User: How can a small helical binder cover exposed hydrophobic patches on a target while accommodating the charged side chains around them? The target is a GatB/YqeY domain-containing protein from Alphaproteobacteria, and the binder is a 65-residue minibinder.

Target sequence: MRAKIAESLKTAMKAQDKHRLPTLRLIQAAIHDRDIANRGAGKEPASDEEILQILAKMVKQREESAKAFEDGKRPELAAQERGEMEIIRGFLPTQLDDAAVTAAAREAIAATGAASQKDMGKVIAALKQKYAGQMDFGKASGIVKALLQ

Starting binder: SRERRRELREDIASFRRSLRELARLLRELRAYPPSDANAAYYRVFLRRYQTIAGFEARARRDLAQ

Predicted starting complex, target first:
Amino acid sequence: MRAKIAESLKTAMKAQDKHRLPTLRLIQAAIHDRDIANRGAGKEPASDEEILQILAKMVKQREESAKAFEDGKRPELAAQERGEMEIIRGFLPTQLDDAAVTAAAREAIAATGAASQKDMGKVIAALKQKYAGQMDFGKASGIVKALLQ
Amino acid sequence: SRERRRELREDIASFRRSLRELARLLRELRAYPPSDANAAYYRVFLRRYQTIAGFEARARRDLAQ
């Protein structure tokens, strides 16, 4: 994660990409803040999990600001916020499509030995452990329920 | 190193541009009639301003070292 972000920043600097650079600098600064805080607490530099949390927070903030700009009748500024959000989302895990969720559900059913809907909790727990942040678990529950019929 | 100091100066300049833009947006939001939505979005932008101000201040401290 850290290396991909650093490479993206280097590439944007070489290309003089004025659209991506300010957002990438903010990401880098936020990771640096976490590294400093961790060092002060005797911890390792920011983990990939911590970096994902930083990125998710930045996305949420931009969702809120884009709505504010729309509510304030500034759609061009809302579009700018959404453009920054898409830059940040480029580092977040890819969401599984419906076919991939179905395949993952079958794998989890097999791995847990699930035979009936009573075993739903075990199957969903396994999916959450392996695919955190990559699927809608409400939707996945419906798929698992159907497969266990 | 010279390259690290150059990068810090570029970071500071970028943060300052963002801070000026956010200050303008905060003044603009204050000029509209108050609403619960405007107050909530004002707090979001104020928090972003404070966050970037912290980044800028740290970069200035690092540059001074």
């Amino acid at each position: 994660m850290r290396a991909k972000i650093a490479e993206s920043l280097k590439t944007a600097m070489k290309a003089q990409d004025k659209h991506r650079l300010p957002t990438l600098r903010l990401i880098q600064a936020a990771i640096h803040d976490r590294d400093i805080a961790n060092r002060g607490a005797g911890k390792e530099p920011a983990s990939d999990e911590e970096i994902l949390q930083i990125l998710a927070k930045m996305v949420k903030q931009r969702e809120e600001s884009a709505k504010a700009f729309e509510d304030g009748k500034r759609p061009e500024l809302a579009a700018q916020e959404r453009g920054e959000m898409e830059i940040i989302r480029g580092f977040l895990p890819t969401q599984l499509d419906d076919a991939a969720v179905t395949a993952a559900a079958r794998e989890a059913i097999a791995a847990t030995g699930a035979a009936s809907q009573k075993d739903m909790g075990k199957v969903i727990a396994a999916l959450k452990q392996k695919y955190a942040g990559q699927m809608d678990f409400g939707k996945a529950s419906g798929i698992v329920k159907a497969l266990l019929q | 190193s010279r390259e690290r100091r150059r990068e810090l100066r570029e970071d500071i300049a970028s943060f300052r541009r963002s801070l000026r833009e956010l200050a303008r947006l905060l003044r603009e939001l204050r000029a509209y009639p108050p609403s619960d939505a405007n107050a909530a979005y004002y707090r979001v932008f104020l928090r972003r301003y404070q966050t970037i101000a912290g980044f800028e201040a740290r970069a200035r401290r690092d540059l001074a070292q």

Reply: It has to match shape and charge together. On this mostly helical site, the target's L26, A29 and A30 lie between R25 and D33, while its F69 and L77 flank a loop carrying R74. All structures and outcomes here are computed predictions, untested by experiment. Each binder mutant is compared with the reference, the best design so far, beginning with the starting sequence.

User: In helix 1, E10 forms a salt bridge with target R25, and S14 grazes target P22 and R25. Evaluate the effect of E10->M with S14->L on affinity.

Reply: Predicted affinity decreases. The mutant cannot be placed reliably, so its contacts are unknown. Losing a charge pair or adding bulk near R25 could be responsible, but the changes are not separated.

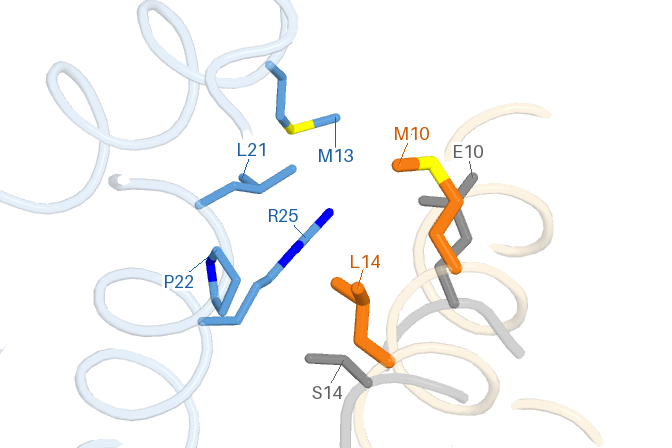
Binder E10->M and S14->L near target M13, P22 and R25, with old side chains gray, new ones orange and target residues blue. Here and below, any dashes link polar atoms that lie close in one sampled model; some don't hold up in repeat predictions, and the text doesn't count them.

User: F55, in helix 2, rests against target L26, A29, A30 and D33. Would F55->L make the binder bind any differently from the reference?

Reply: Yes, it is expected to bind more weakly, and no dependable bound arrangement emerges. Leucine is hydrophobic but probably covers this patch less fully than a broad ring.

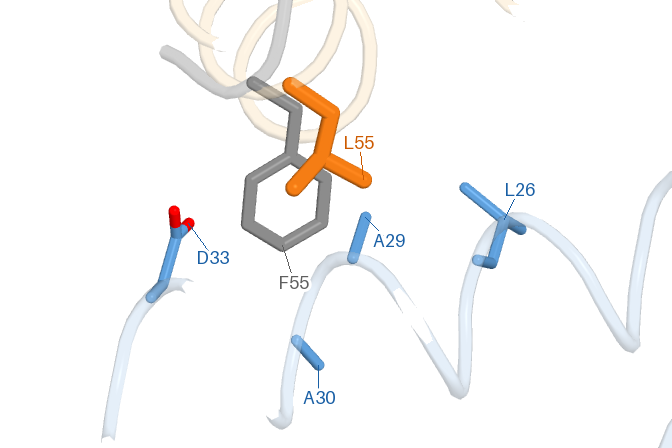
Binder F55->L beside target L26, A29, A30 and D33.

User: E28, in helix 1, pairs with target R74. Tell me what E28->R does to affinity.

Reply: It lowers predicted affinity. The binder's placement becomes uncertain, though repulsion between the two arginines is a plausible cause.

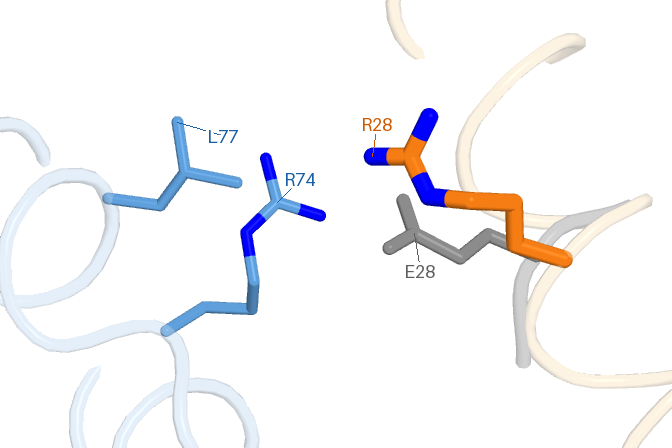
Binder E28->R, overlaid on the reference pose, near target R74 and L77.

User: L25, in helix 1, just brushes target F69 and L77. Does L25->M reduce affinity?

Reply: No, modelled affinity stays about the same, and the change is not kept. Methionine lightly touches target L77 and Q80, suggesting that both side chains are too peripheral to contribute much.

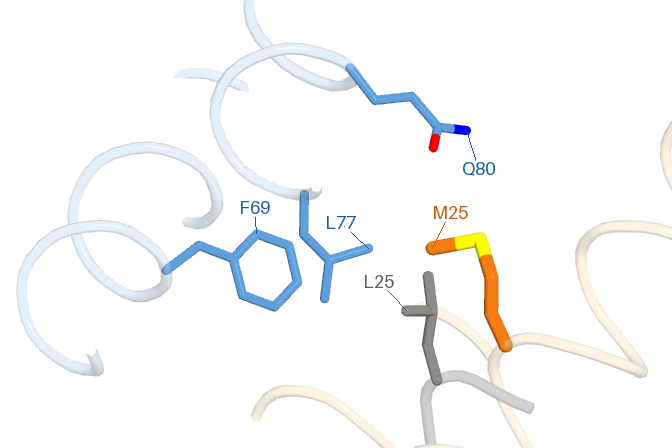
Binder L25->M near target F69, L77 and Q80.

User: Return to F55, on the patch around target A29. Predict the outcome of F55->T on complex formation.

Reply: Complex formation is predicted to be disfavoured, with no trustworthy pose to inspect. Threonine is short, polar and poorly suited to helices, so it probably cannot replace the ring's packing.

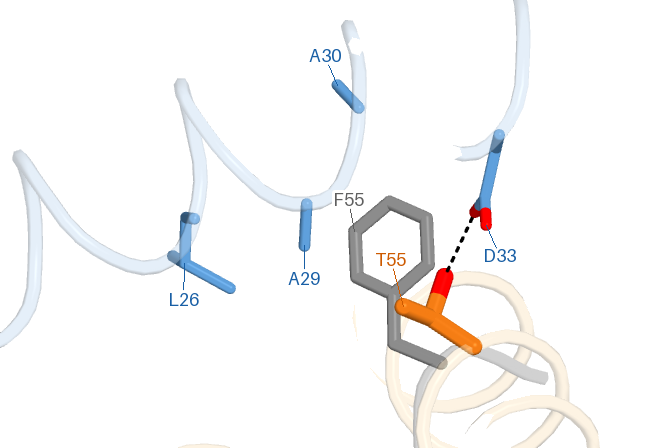
Binder F55->T facing target L26, A29, A30 and D33.

User: E10 still bridges to target R25 in the reference. Evaluate the effect of E10->D on affinity.

Reply: There is no discernible effect on predicted affinity, and E10 stays. The shorter aspartate only just reaches R25, so this salt bridge seems dispensable, perhaps because binder D11 also pairs with that arginine.

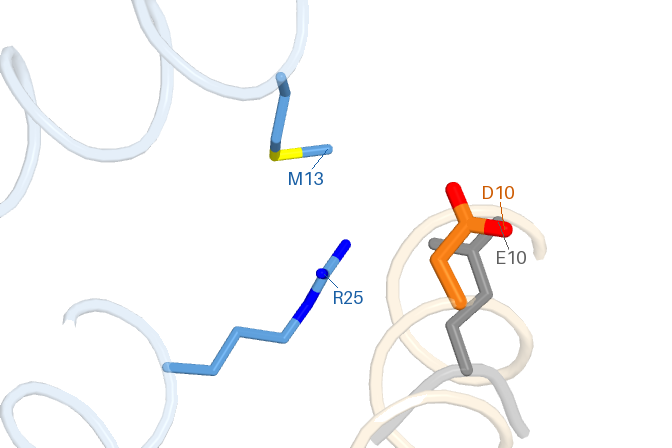
Binder E10->D beside target M13 and R25.

User: E21, in helix 1, skims target Q80. R58, in helix 2, lies against target D33 and I36, forming a salt bridge with D33. Would E21->Q with R58->Q alter binding?

Reply: Yes, binding is predicted to be far stronger, and this mutant becomes the reference. Q21 has no persistent target contact, Q58 keeps the packing against I36 without the salt bridge, and binder E7 now meets target M13. Glutamine may fit beside I36 more comfortably than arginine, but this pair alone cannot show which change matters.

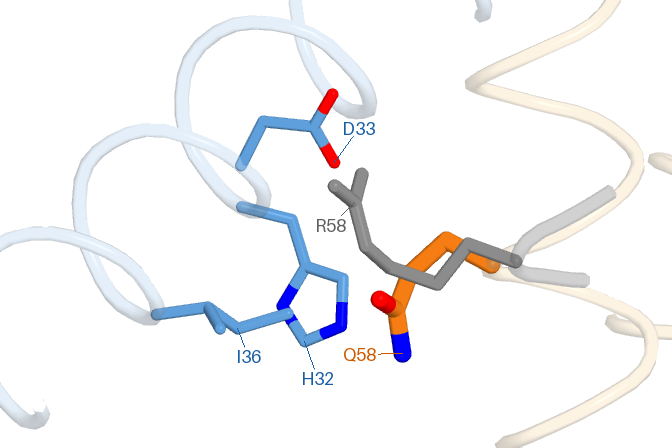
Binder R58->Q near target H32, D33 and I36.

User: Q21 now has no regular partner on the target. Tell me what Q21->K does to affinity.

Reply: It leaves computed affinity essentially unchanged, so Q21 stays. Lysine finds no lasting partner either, which probably explains the tolerance. Contacts from binder E7 to target M13 and binder Y41 to target G72 disappear at no evident cost.

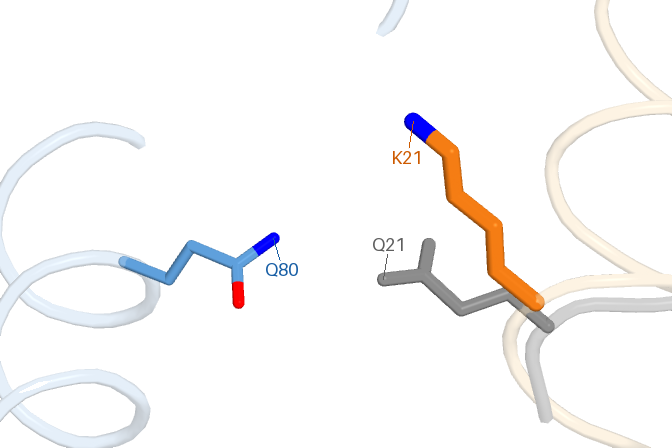
Binder Q21->K near target Q80.

User: In this reference, S14 sits against target R25. Does S14->D reduce affinity?

Reply: Yes, it reduces predicted affinity. Aspartate packs against target P22 and R25 and even forms a salt bridge with R25, so the contacts do not explain the loss. One possibility is that another acid beside binder E10 and D11 crowds too much negative charge together.

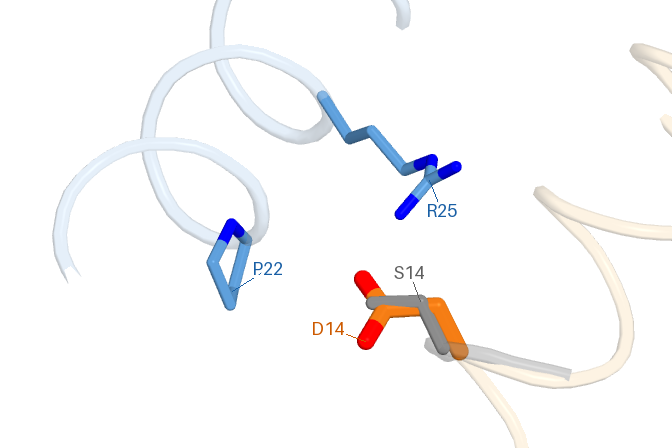
Binder S14->D beside target P22 and R25.

User: Y41, in helix 2, contacts target A68, F69, G72 and R74, and hydrogen-bonds to the backbone of A68 and G72. Predict the outcome of Y41->M on complex formation.

Reply: Complex formation is predicted to be favoured, and M41 joins the reference. It lies against F69, G72 and R74 without those hydrogen bonds. Binder V44 gains packing with target F69, binder F45 with target L77, and binder Y32 hydrogen-bonds to target R74. A flexible, nonpolar side chain may let its neighbours settle more closely.

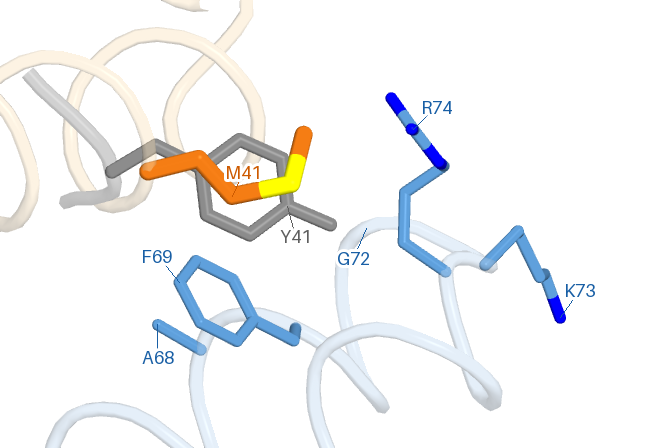
Binder Y41->M among target A68, F69, G72 and R74.

User: F55 still covers target L26, A29, A30 and D33. Evaluate the effect of F55->I on affinity.

Reply: Affinity is predicted to decrease. Isoleucine retains only A29, apparently too compact to span the patch. Binder E10 also loses its salt bridge to target R25, while binder F15 gains contact with that arginine.

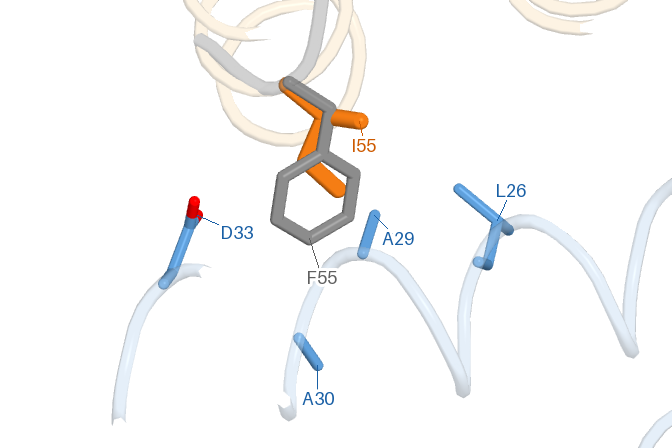
Binder F55->I opposite target L26, A29, A30 and D33.

User: Q21 remains without a stable target contact. Would Q21->E, restoring the starting residue, alter binding?

Reply: No, predicted binding is essentially the same, and Q21 is retained. Glutamate makes no sustained contact either. This points to R58->Q as the likely source of the earlier large gain.

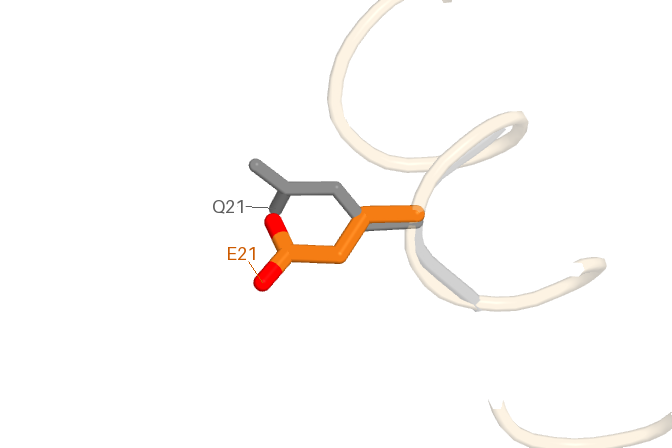
Binder Q21->E, with no target residue close enough to be drawn.

User: M41 nestles against target F69, G72 and R74. Tell me what M41->N does to affinity.

Reply: It lowers modelled affinity. Asparagine only grazes target S65, A68 and F69. Binder V44 loses target S65 and F69, and binder F45 trades target L77 for S65 and E81. A short polar side chain seems unable to hold this hydrophobic cluster together.

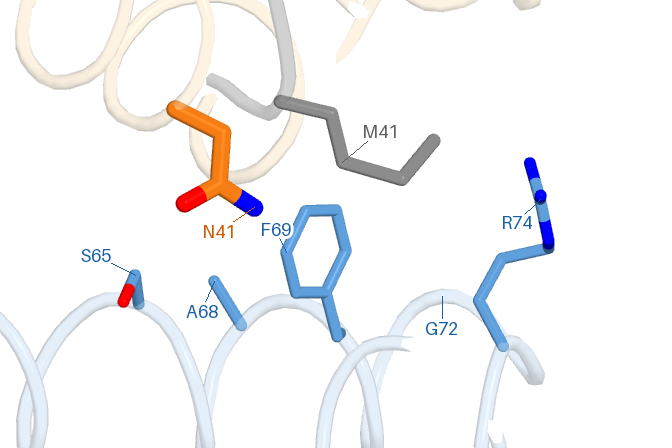
Binder M41->N near target S65, A68, F69, G72 and R74.

User: E28 pairs with target R74, and Q58 leans on target I36. Does E28->K with Q58->R reduce affinity?

Reply: Yes, predicted affinity falls sharply. K28 has no steady partner, and binder M41 slips from target G72 and R74 toward A68. R58 touches I36, regains its salt bridge to target D33 and hydrogen-bonds to the backbone of target A29. Both changes may hurt, given the earlier results at these positions, but their shares are unknown.

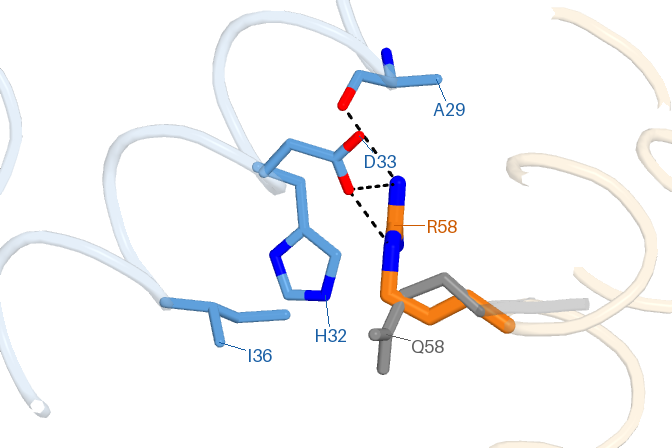
Binder Q58->R beside target A29, H32, D33 and I36.

User: The ring of F55 spans target L26, A29, A30 and D33. Predict the outcome of F55->Y on complex formation.

Reply: It is predicted to leave complex formation about unaffected, so F55 stays. Tyrosine covers the same residues, suggesting that the ring is what counts and the hydroxyl is tolerated. Binder Y32 loses its hydrogen bond to target R74 without apparent penalty.

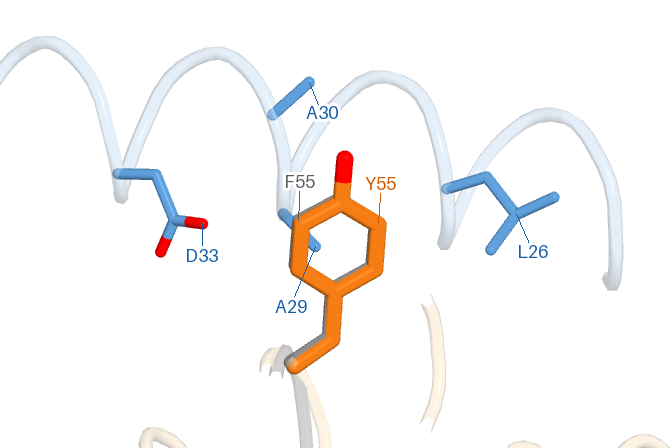
Binder F55->Y alongside target L26, A29, A30 and D33.

User: With F55 on that same patch, evaluate the effect of F55->L on affinity in the current reference.

Reply: Predicted affinity decreases greatly. Like isoleucine, leucine keeps only target A29. The improvements elsewhere apparently cannot compensate for the missing aromatic surface.

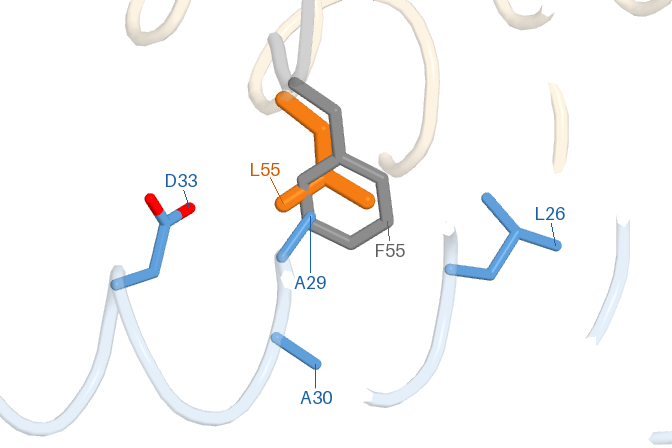
Binder F55->L with target L26, A29, A30 and D33.

User: R48, in helix 2, forms salt bridges with target E81 and E84 but lies close to target R62. Would R48->N alter binding?

Reply: Yes, binding is expected to be stronger, and this mutant becomes the reference. N48 makes no consistent target contact, and binder E28 and Y32 lose their polar links to target R74. Relief of repulsion from R62 may outweigh the lost bridges, although the contacts alone do not establish that.

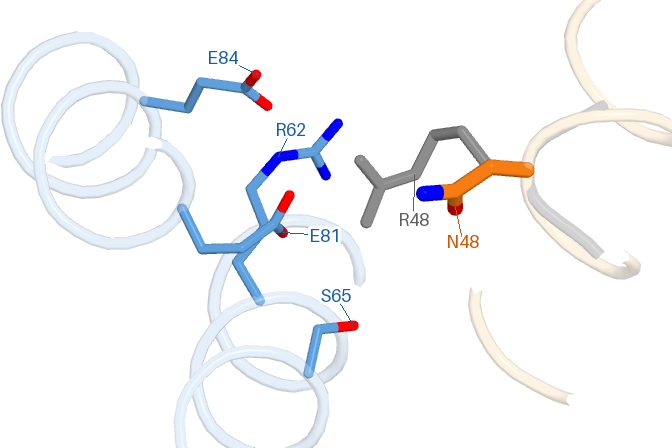
Binder R48->N near target R62, S65, E81 and E84.

User: F55 continues to lie across target L26, A29, A30 and D33. Tell me what F55->S does to affinity.

Reply: It lowers predicted affinity substantially, and the mutant has no reliable position on the target. Small, polar serine presumably leaves the hydrophobic patch uncovered.

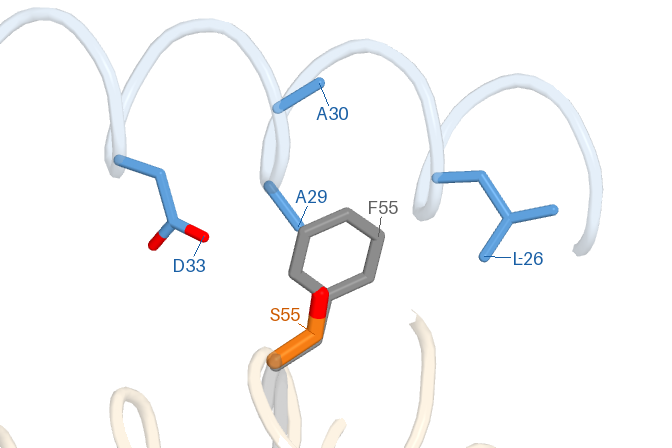
Binder F55->S, overlaid on the reference pose, near target L26, A29, A30 and D33.

User: Which design comes out best overall?

Reply: The one carrying E21->Q, Y41->M, R48->N and R58->Q. It is predicted to bind far better than the start, with a confidently modelled interface.

Final binder: SRERRRELREDIASFRRSLRQLARLLRELRAYPPSDANAAMYRVFLRNYQTIAGFEAQARRDLAQ

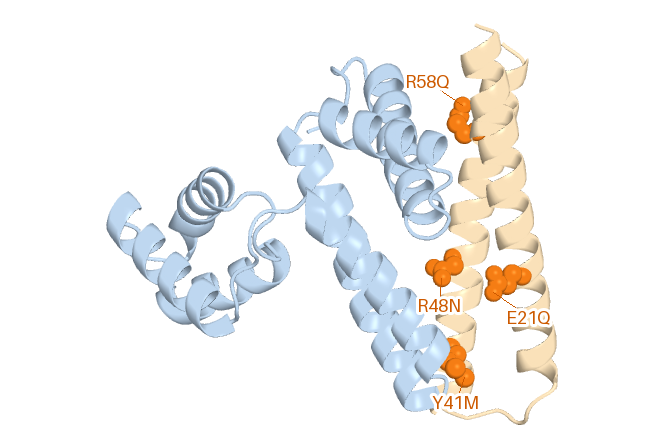
The whole final complex, with the target pale blue, the binder pale orange and side chains that differ from the start as orange spheres.

User: What does this target want from a binder?

Reply: The predictions favour an aromatic ring, phenylalanine or tyrosine, at binder position 55 over target L26, A29 and A30, with binder I52 also touching L26. Aliphatic and small polar replacements at 55 fare worse. Around target F69, they favour methionine at binder position 41 over tyrosine or asparagine, supported by binder V44 and F45.

Neutral amides are preferred to arginine at binder position 48 and probably at 58, even at the cost of salt bridges. Binder E10 and D11 pair with target R25, and aspartate also serves at 10, but replacing binder S14 with another acid is disfavoured. Positive charge at binder position 28, near target R74, looks best avoided, although the salt bridge there is absent from the best design. Binder positions 21 and 25 tolerate the changes tried.

Overall, the predictions favour well-fitted coverage of both hydrophobic patches and caution with positive charge near target R62 and R74, while an added salt bridge is no guarantee of improvement.